Changes to a minibinder against a Proteus CerR family protein

The target is a CerR family C-terminal domain-containing protein from Proteus.

Target sequence: MILREQLEPTENYELIYHNLIEPFHLRLSHLIELIDKKSDTLTTTIRAHAVIGQILGFVIARKAFLLRIDKQEMTSQLLDKIAQEISQLSVNALLTINQ

Starting binder sequence: SKEEVKEEFEDILELLDEEEEKAKENYEDPGEVVKLLKSALPAFYDIKVKKGDEDDEEIVEDLKLLALIVLASINIFFQLEKAINN

Here is the predicted structure of the unmutated complex.
């Protein structure tokens, strides 16, 4: 659903873009610029988009992931762990790149 | 059923509030963008439930995926702000 809305522009895409995608992109890009003041805007935007891509990977390939771990659904406990692991990977990568 | 969808939605909102409260104990206020991202879930729920086009399982799966985006956003923003302020 979310991926399809991003691929085929509709009124639902405008809603998802303005309320979810755009605020996330803008805030994350701003934080990345504060960490790395030497990179240009395209670089920080690509990095922000790559972080979003990690999250969307679990949206796009959720059935494959569930099959891989032999589960039928994403429980709240699993969602929390996925969010924690993605955030650790993303934050550590962003901080390490600038060192 | 609609009751099961509503219960799952309320559980997800509670999880988001708990995660935000934990973040505030360790970091500064998350800012307007986290509030905006959290507001997306009630808006999405209202649209999907009122349309009635999708079955209950599909609505719940969509809500869980949106919750994942919001949960990850909260964690990322708070950790980056902590690193910046050090």
């Amino acid at each position: 659903m979310i991926l399809r809305e991003q691929l085929e522009p509709t009124e639902n895409y405008e809603l998802i873009y303005h309320n979810l995608i755009e605020p996330f992109h803008l805030r994350l890009s701003h934080l990345i610029e504060l960490i790395d003041k030497k990179s240009d805007t395209l670089t920080t935007t690509i990095r922000a988009h790559a972080v979003i891509g990690q999250i969307l990977g679990f949206v796009i390939a959720r059935k494959a992931f569930l099959l891989r771990i032999d589960k039928q659904e994403m429980t709240s406990q699993l969602l929390d762990k996925i969010a924690q692991e993605i955030s650790q990977l993303s934050v550590n990568a962003l901080l390490t790149i600038n060192q | 059923s609609k009751e099961e969808v509503k219960e799952e939605f309320e559980d997800i909102l509670e999880l988001l509030d708990e995660e935000e409260e934990k973040a505030k104990e360790n970091y500064e206020d998350p800012g307007e963008v986290v509030k905006l991202l959290k507001s997306a879930l009630p808006a999405f729920y209202d649209i999907k439930v009122k349309k009635g086009d999708e079955d209950d399982e599909e609505i719940v799966e969509d809500l869980k995926l949106l919750a994942l985006i919001v949960l990850a956003s909260i964690n990322i923003f708070f950790q980056l702000e902590k690193a910046i302020n050090n």

All structures and binding effects described here are computed estimates that only experiments could confirm.

Design 1. Together, L65Y and L80V are expected to reduce affinity relative to the starting binder, our first baseline. Binder Leu65 originally rests against target Val59 and Arg62, and Leu80 against target Leu31, Ile35, Val91 and Leu94. The altered binder cannot be placed reliably, so its contacts are unknown, and neither change is kept.

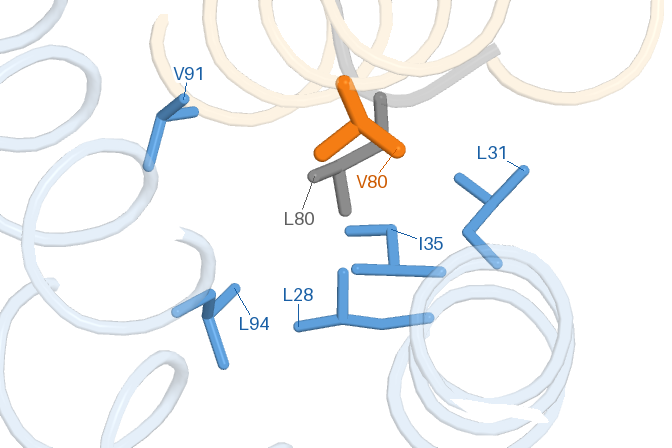
L80V beside target Leu31, Ile35, Val91 and Leu94, with the old side chain gray, the new one orange and target residues blue. Throughout, dashed lines are the polar contacts of just the one model drawn; the text follows the consensus of the predictions, so the two can differ.

Design 2. N75L is predicted to be advantageous. On the binder's third helix, Asn75 only grazes target Ala83 and Ser87, whereas leucine packs against Ala83 and Gln84. A nonpolar side chain probably covers this surface better than an amide does. Binder Glu19 also gains a hydrogen bond to target Gln84, and this design becomes the baseline.

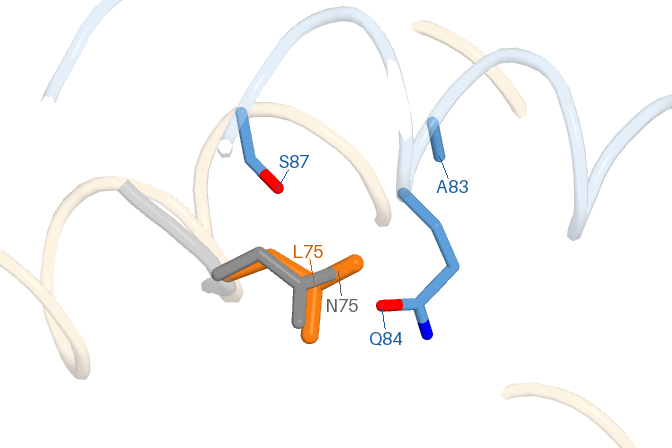
N75L with target Ala83, Gln84 and Ser87.

Design 3. With D29I, predicted affinity is much lower. Neither aspartate nor isoleucine at this binder loop position holds a steady contact with the target, so the interface does not explain the drop. The loop may need aspartate for its own shape, and Asp29 stays.

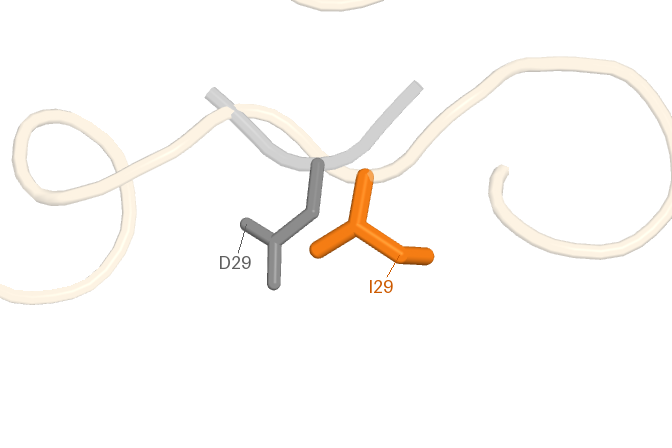
D29I, with no target residue near enough to draw.

Design 4. The pair L71H and I84Q is inferior by the score. Binder His71 keeps leucine's contact with target Ala83 and adds a hydrogen bond to Asp80. Binder Gln84 still meets target Leu34 and Ile35 but loses Leu31. A polar amide may suit that hydrophobic patch poorly, though either change could be responsible. The baseline stands.

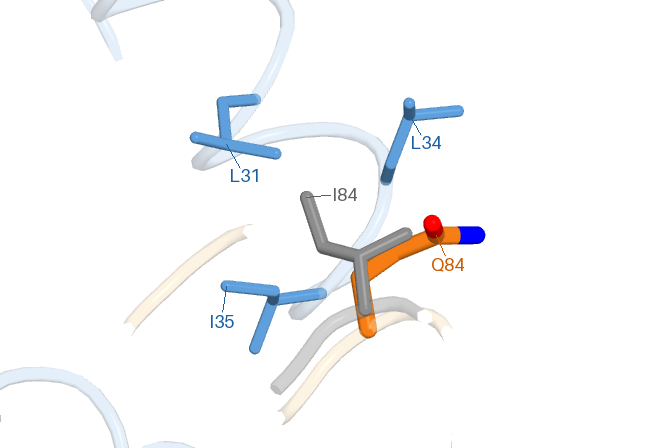
I84Q with target Leu31, Leu34 and Ile35.

Design 5. Combining E8V with L68I is predicted to be damaging. In the binder's first helix, Val8 gives up glutamate's faint contact with target Ser76. At binder position 68, the packing shifts from target Ile82 and Ala83 to Leu79 and Ile82. Isoleucine branches closer to the backbone and may fit this site less well. Both changes are dropped.

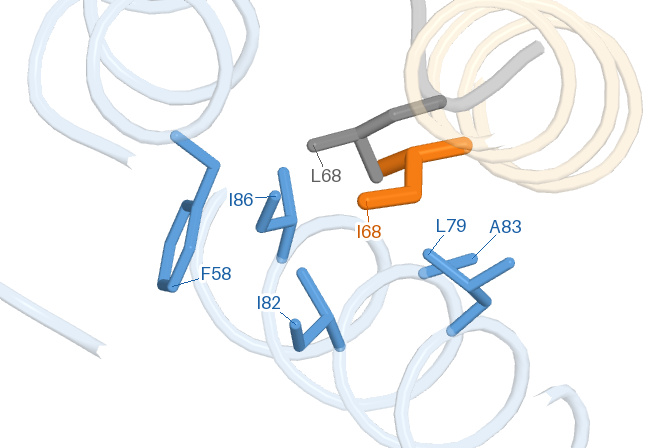
L68I among target Phe58, Leu79, Ile82 and Ala83.

Design 6. L15A with P30N is expected to reduce affinity. Binder Leu15 lies against target Asp80, which alanine no longer reaches. In the loop, Asn30 hydrogen-bonds to target Arg27, as the backbone of Pro30 already did. The pair therefore seems to sacrifice packing, and perhaps loop rigidity, for little in return. It is set aside.

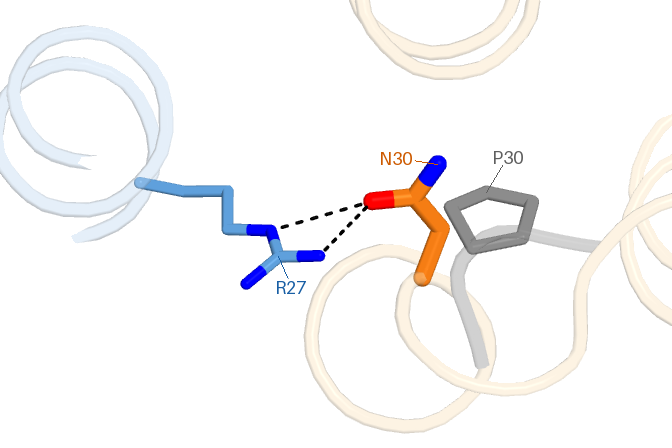
P30N beside target Arg27.

Design 7. L15M is predicted to be tolerated, with essentially no change in affinity. The binder's methionine leans on target Ser76 instead of Asp80, suggesting that either long nonpolar side chain can serve here. The baseline keeps leucine.

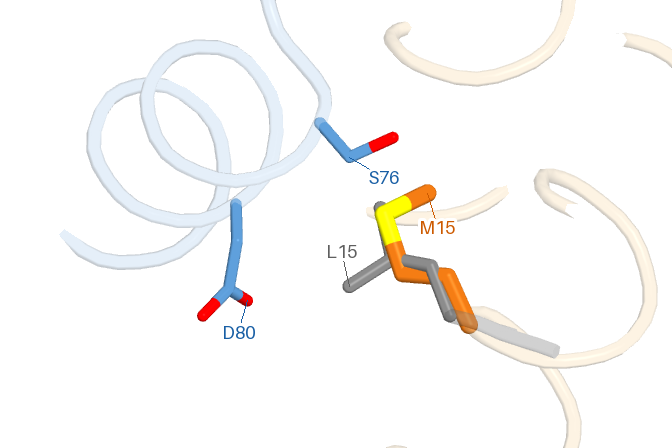
L15M with target Ser76 and Asp80.

Design 8. Predicted affinity is far lower with K64Y and S73R. In the baseline, binder Lys64 forms a salt bridge with target Glu73, hydrogen-bonds to the Met74 backbone, and packs against Met74 and Leu79. Binder Ser73 sits against target Phe24. Tyrosine cannot supply lysine's charge, and arginine may crowd Phe24, but the model yields no dependable binding arrangement in which to check either idea. Neither change is retained.

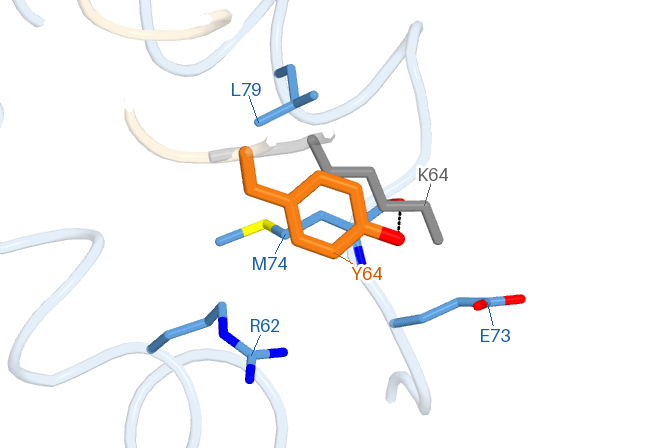
K64Y near target Arg62, Glu73, Met74 and Leu79.

Design 9. E19A together with L65D is expected to enhance affinity. Binder Ala19 gives up glutamate's contacts, including the hydrogen bond to target Gln84, but also removes a negative charge near target Asp80. Binder Asp65 keeps leucine's contact with target Val59 and now forms a salt bridge with Arg62. Better charge matching at either site could explain the gain, and both changes enter the baseline.

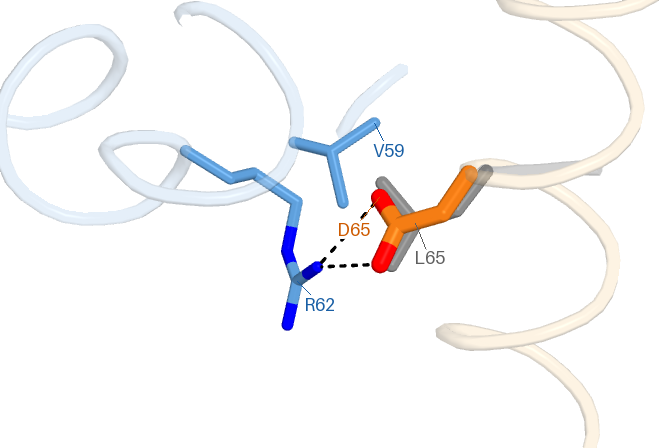
L65D with target Val59 and Arg62.

Design 10. L75A is predicted to be severely damaging. Where binder Leu75 packs against target Ala83 and Gln84, alanine only brushes those residues and Ser87. Alongside the earlier asparagine result, this suggests that the site needs both bulk and nonpolar character. Leucine stays.

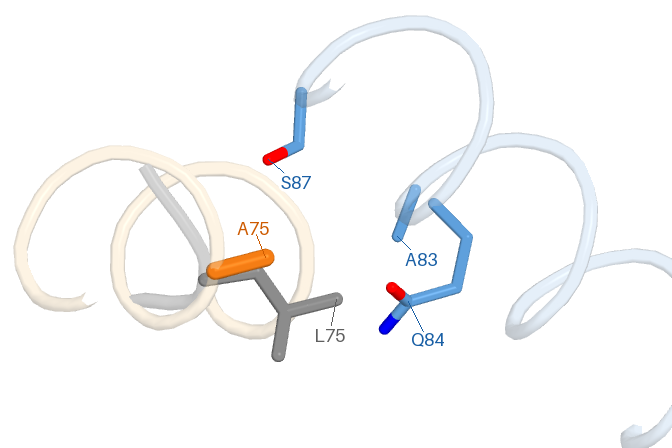
L75A with target Ala83, Gln84 and Ser87.

Design 11. L80S is expected to reduce affinity sharply. Binder Leu80 spans target Leu31, Ile35, Val91 and Leu94, while serine reaches only Leu31. A small polar side chain probably leaves this hydrophobic pocket underfilled, and the baseline is unchanged.

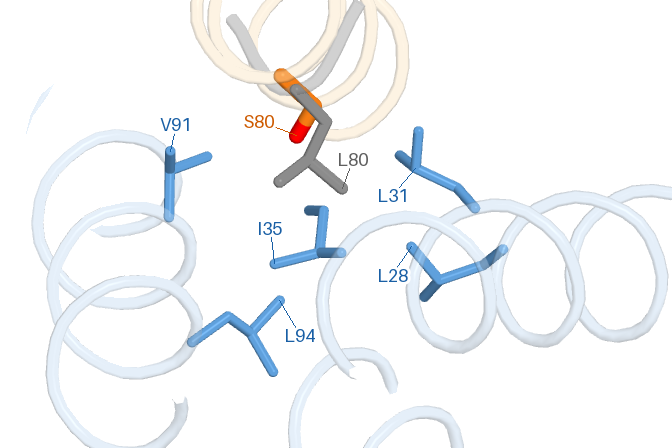
L80S among target Leu31, Ile35, Val91 and Leu94.

Design 12. The combination of K64R and L80V is far inferior by the score. Binder Arg64 preserves the salt bridge to target Glu73 but loses lysine's hydrogen bond to Met74 and its packing against Met74 and Leu79. Binder Val80 touches target Leu31 and Ile35 but falls short of Val91 and Leu94. Both substitutions look conservative, yet each sheds contacts that may matter, and neither is adopted.

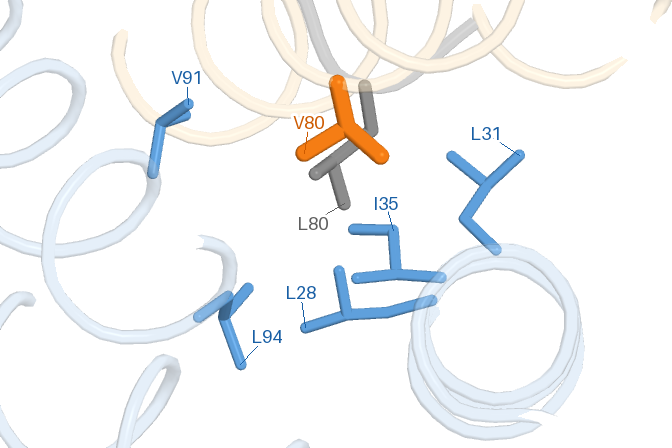
L80V among target Leu31, Ile35, Val91 and Leu94.

Design 13. L37H and E81L together give much lower predicted affinity. On the binder's second helix, His37 keeps leucine's contact with target Phe24 and adds Leu20. Binder Leu81 packs against target Leu31, which glutamate scarcely reached. These added contacts do not account for the result, although burying polar histidine against hydrophobic residues could be costly. The baseline remains.

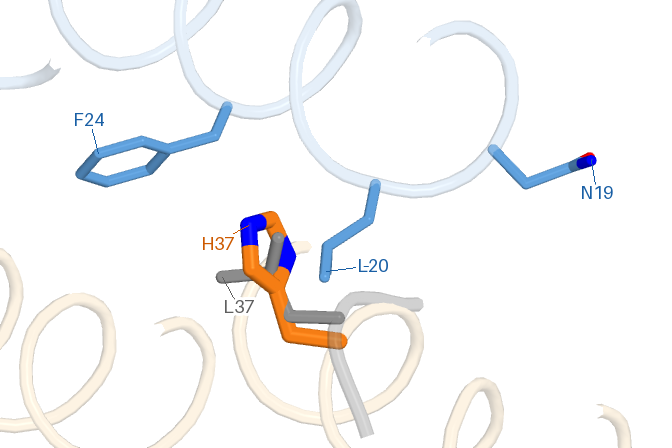
L37H beside target Asn19, Leu20 and Phe24.

Design 14. S73Y with L75T is predicted to be very damaging. Binder Tyr73 meets target Phe24 just as serine does, so the large ring brings no new partner. Binder Thr75 trades leucine's packing on target Ala83 and Gln84 for a contact with Ser87. The outcome fits a preference for leucine at 75, though tyrosine may contribute too. Both are discarded.

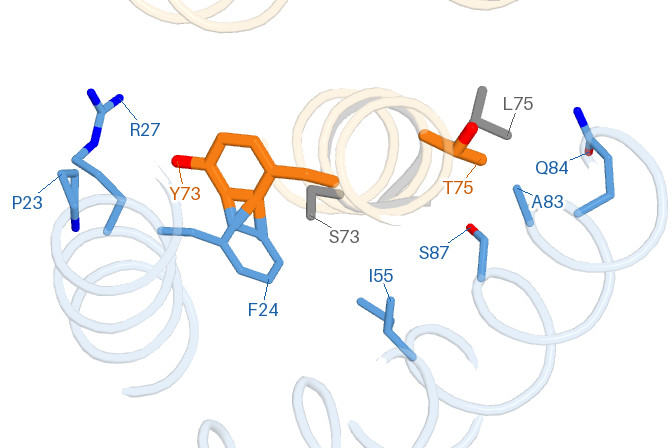
S73Y and L75T with target Phe24, Ala83, Gln84 and Ser87.

Design 15. Predicted affinity is higher with E81T and I84V. Binder Thr81 loses glutamate's marginal contact with target Leu31. Binder Val84 also lets go of Leu31 while staying against target Leu34 and Ile35, as glutamine did earlier, but with a nonpolar side chain. The contacts offer no clear reason for the gain. The pair is carried into the baseline.

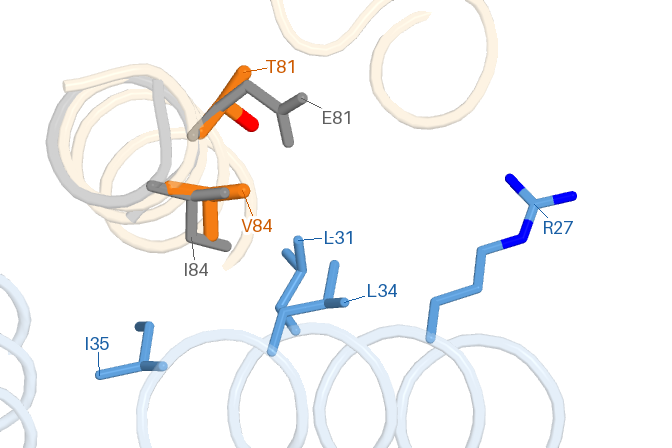
I84V and E81T with target Arg27, Leu31, Leu34 and Ile35.

Design 16. Pairing E32R with I76M is expected to reduce affinity greatly. Binder Arg32 loses glutamate's slight contact with target Arg27 and puts a positive charge in its vicinity. Binder Met76 extends beyond isoleucine's partner, target Ser87, to Val51, Ile55 and Ser90, while binder Leu80 loses target Ile35. Repulsion or crowding may outweigh the extra packing, and the baseline holds.

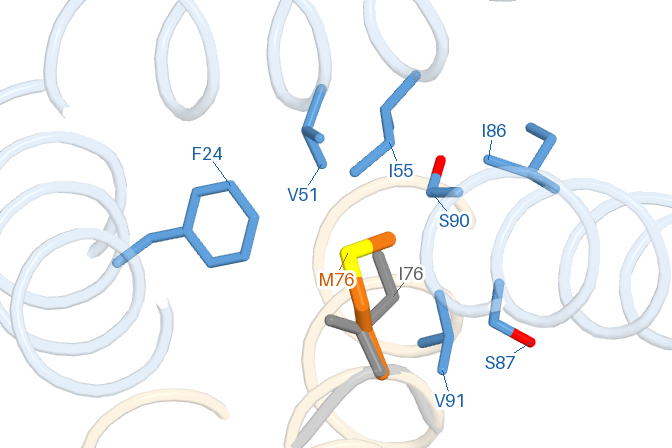
I76M among target Val51, Ile55, Ser87 and Ser90.

Design 17. E57D and Q79K are predicted to be tolerated, leaving affinity about level. Binder position 57 has no lasting target contact with either acid. Binder Lys79 keeps glutamine's hydrogen bond to target Ser87 and its packing on Val91, and adds a hydrogen bond to Gln88. That bond brings no evident net benefit, so neither change is kept.

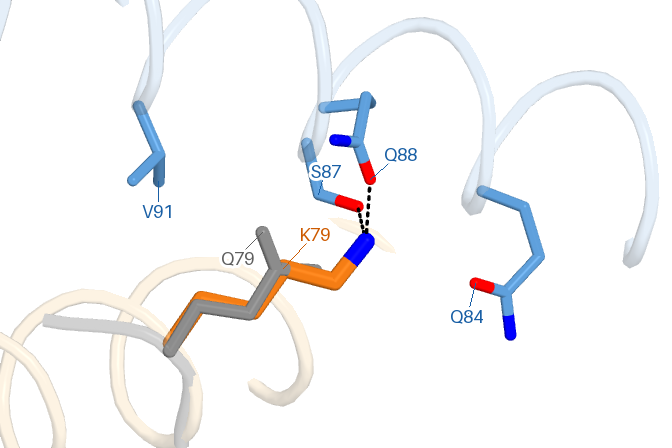
Q79K with target Ser87, Gln88 and Val91.

The best binder overall is design 15, which carries E19A, L65D, N75L, E81T and I84V. It is far superior to the starting binder by the score, and its interface is modelled with confidence.

Final binder sequence: SKEEVKEEFEDILELLDEAEEKAKENYEDPGEVVKLLKSALPAFYDIKVKKGDEDDEEIVEDLKDLALIVLASILIFFQLTKAVNN

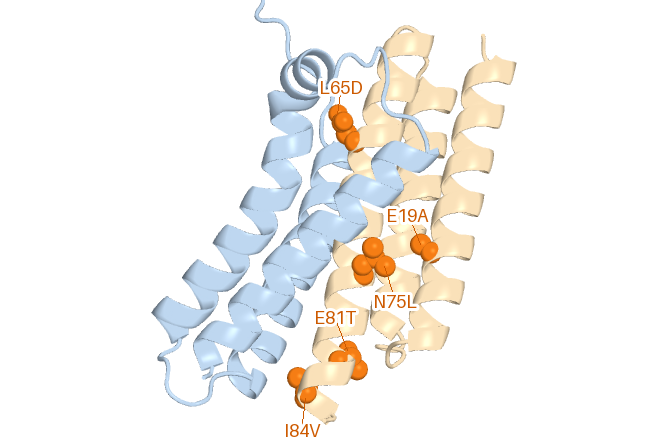
The final complex, with the target pale blue, the binder pale orange and side chains that differ from the start shown as orange spheres.

The predictions favor a binder whose third helix lays well-fitted nonpolar side chains along the target's helices. The clearest preferences, each tested by a single change, are for leucine at binder position 75, against target Ala83 and Gln84, and at 80, between target Leu31, Ile35, Val91 and Leu94. Binder Leu68 and Val84 extend this surface, as do Ile69, Ala72 and Phe77, which were never varied. Leucine and methionine do about equally well at binder position 15.

Among charged residues, the favored arrangement has binder Lys64 facing target Glu73 and Met74, binder Asp65 facing target Arg62, and no acid at binder position 19 near target Asp80, though this evidence comes from paired changes. The predictions argue against small or polar residues at binder positions 75 and 80, and against isoleucine in place of loop residue Asp29. More tentatively, they disfavor bulky residues at 73 and polar ones at 37 and 84. Extra contacts alone are no reliable sign of higher predicted affinity.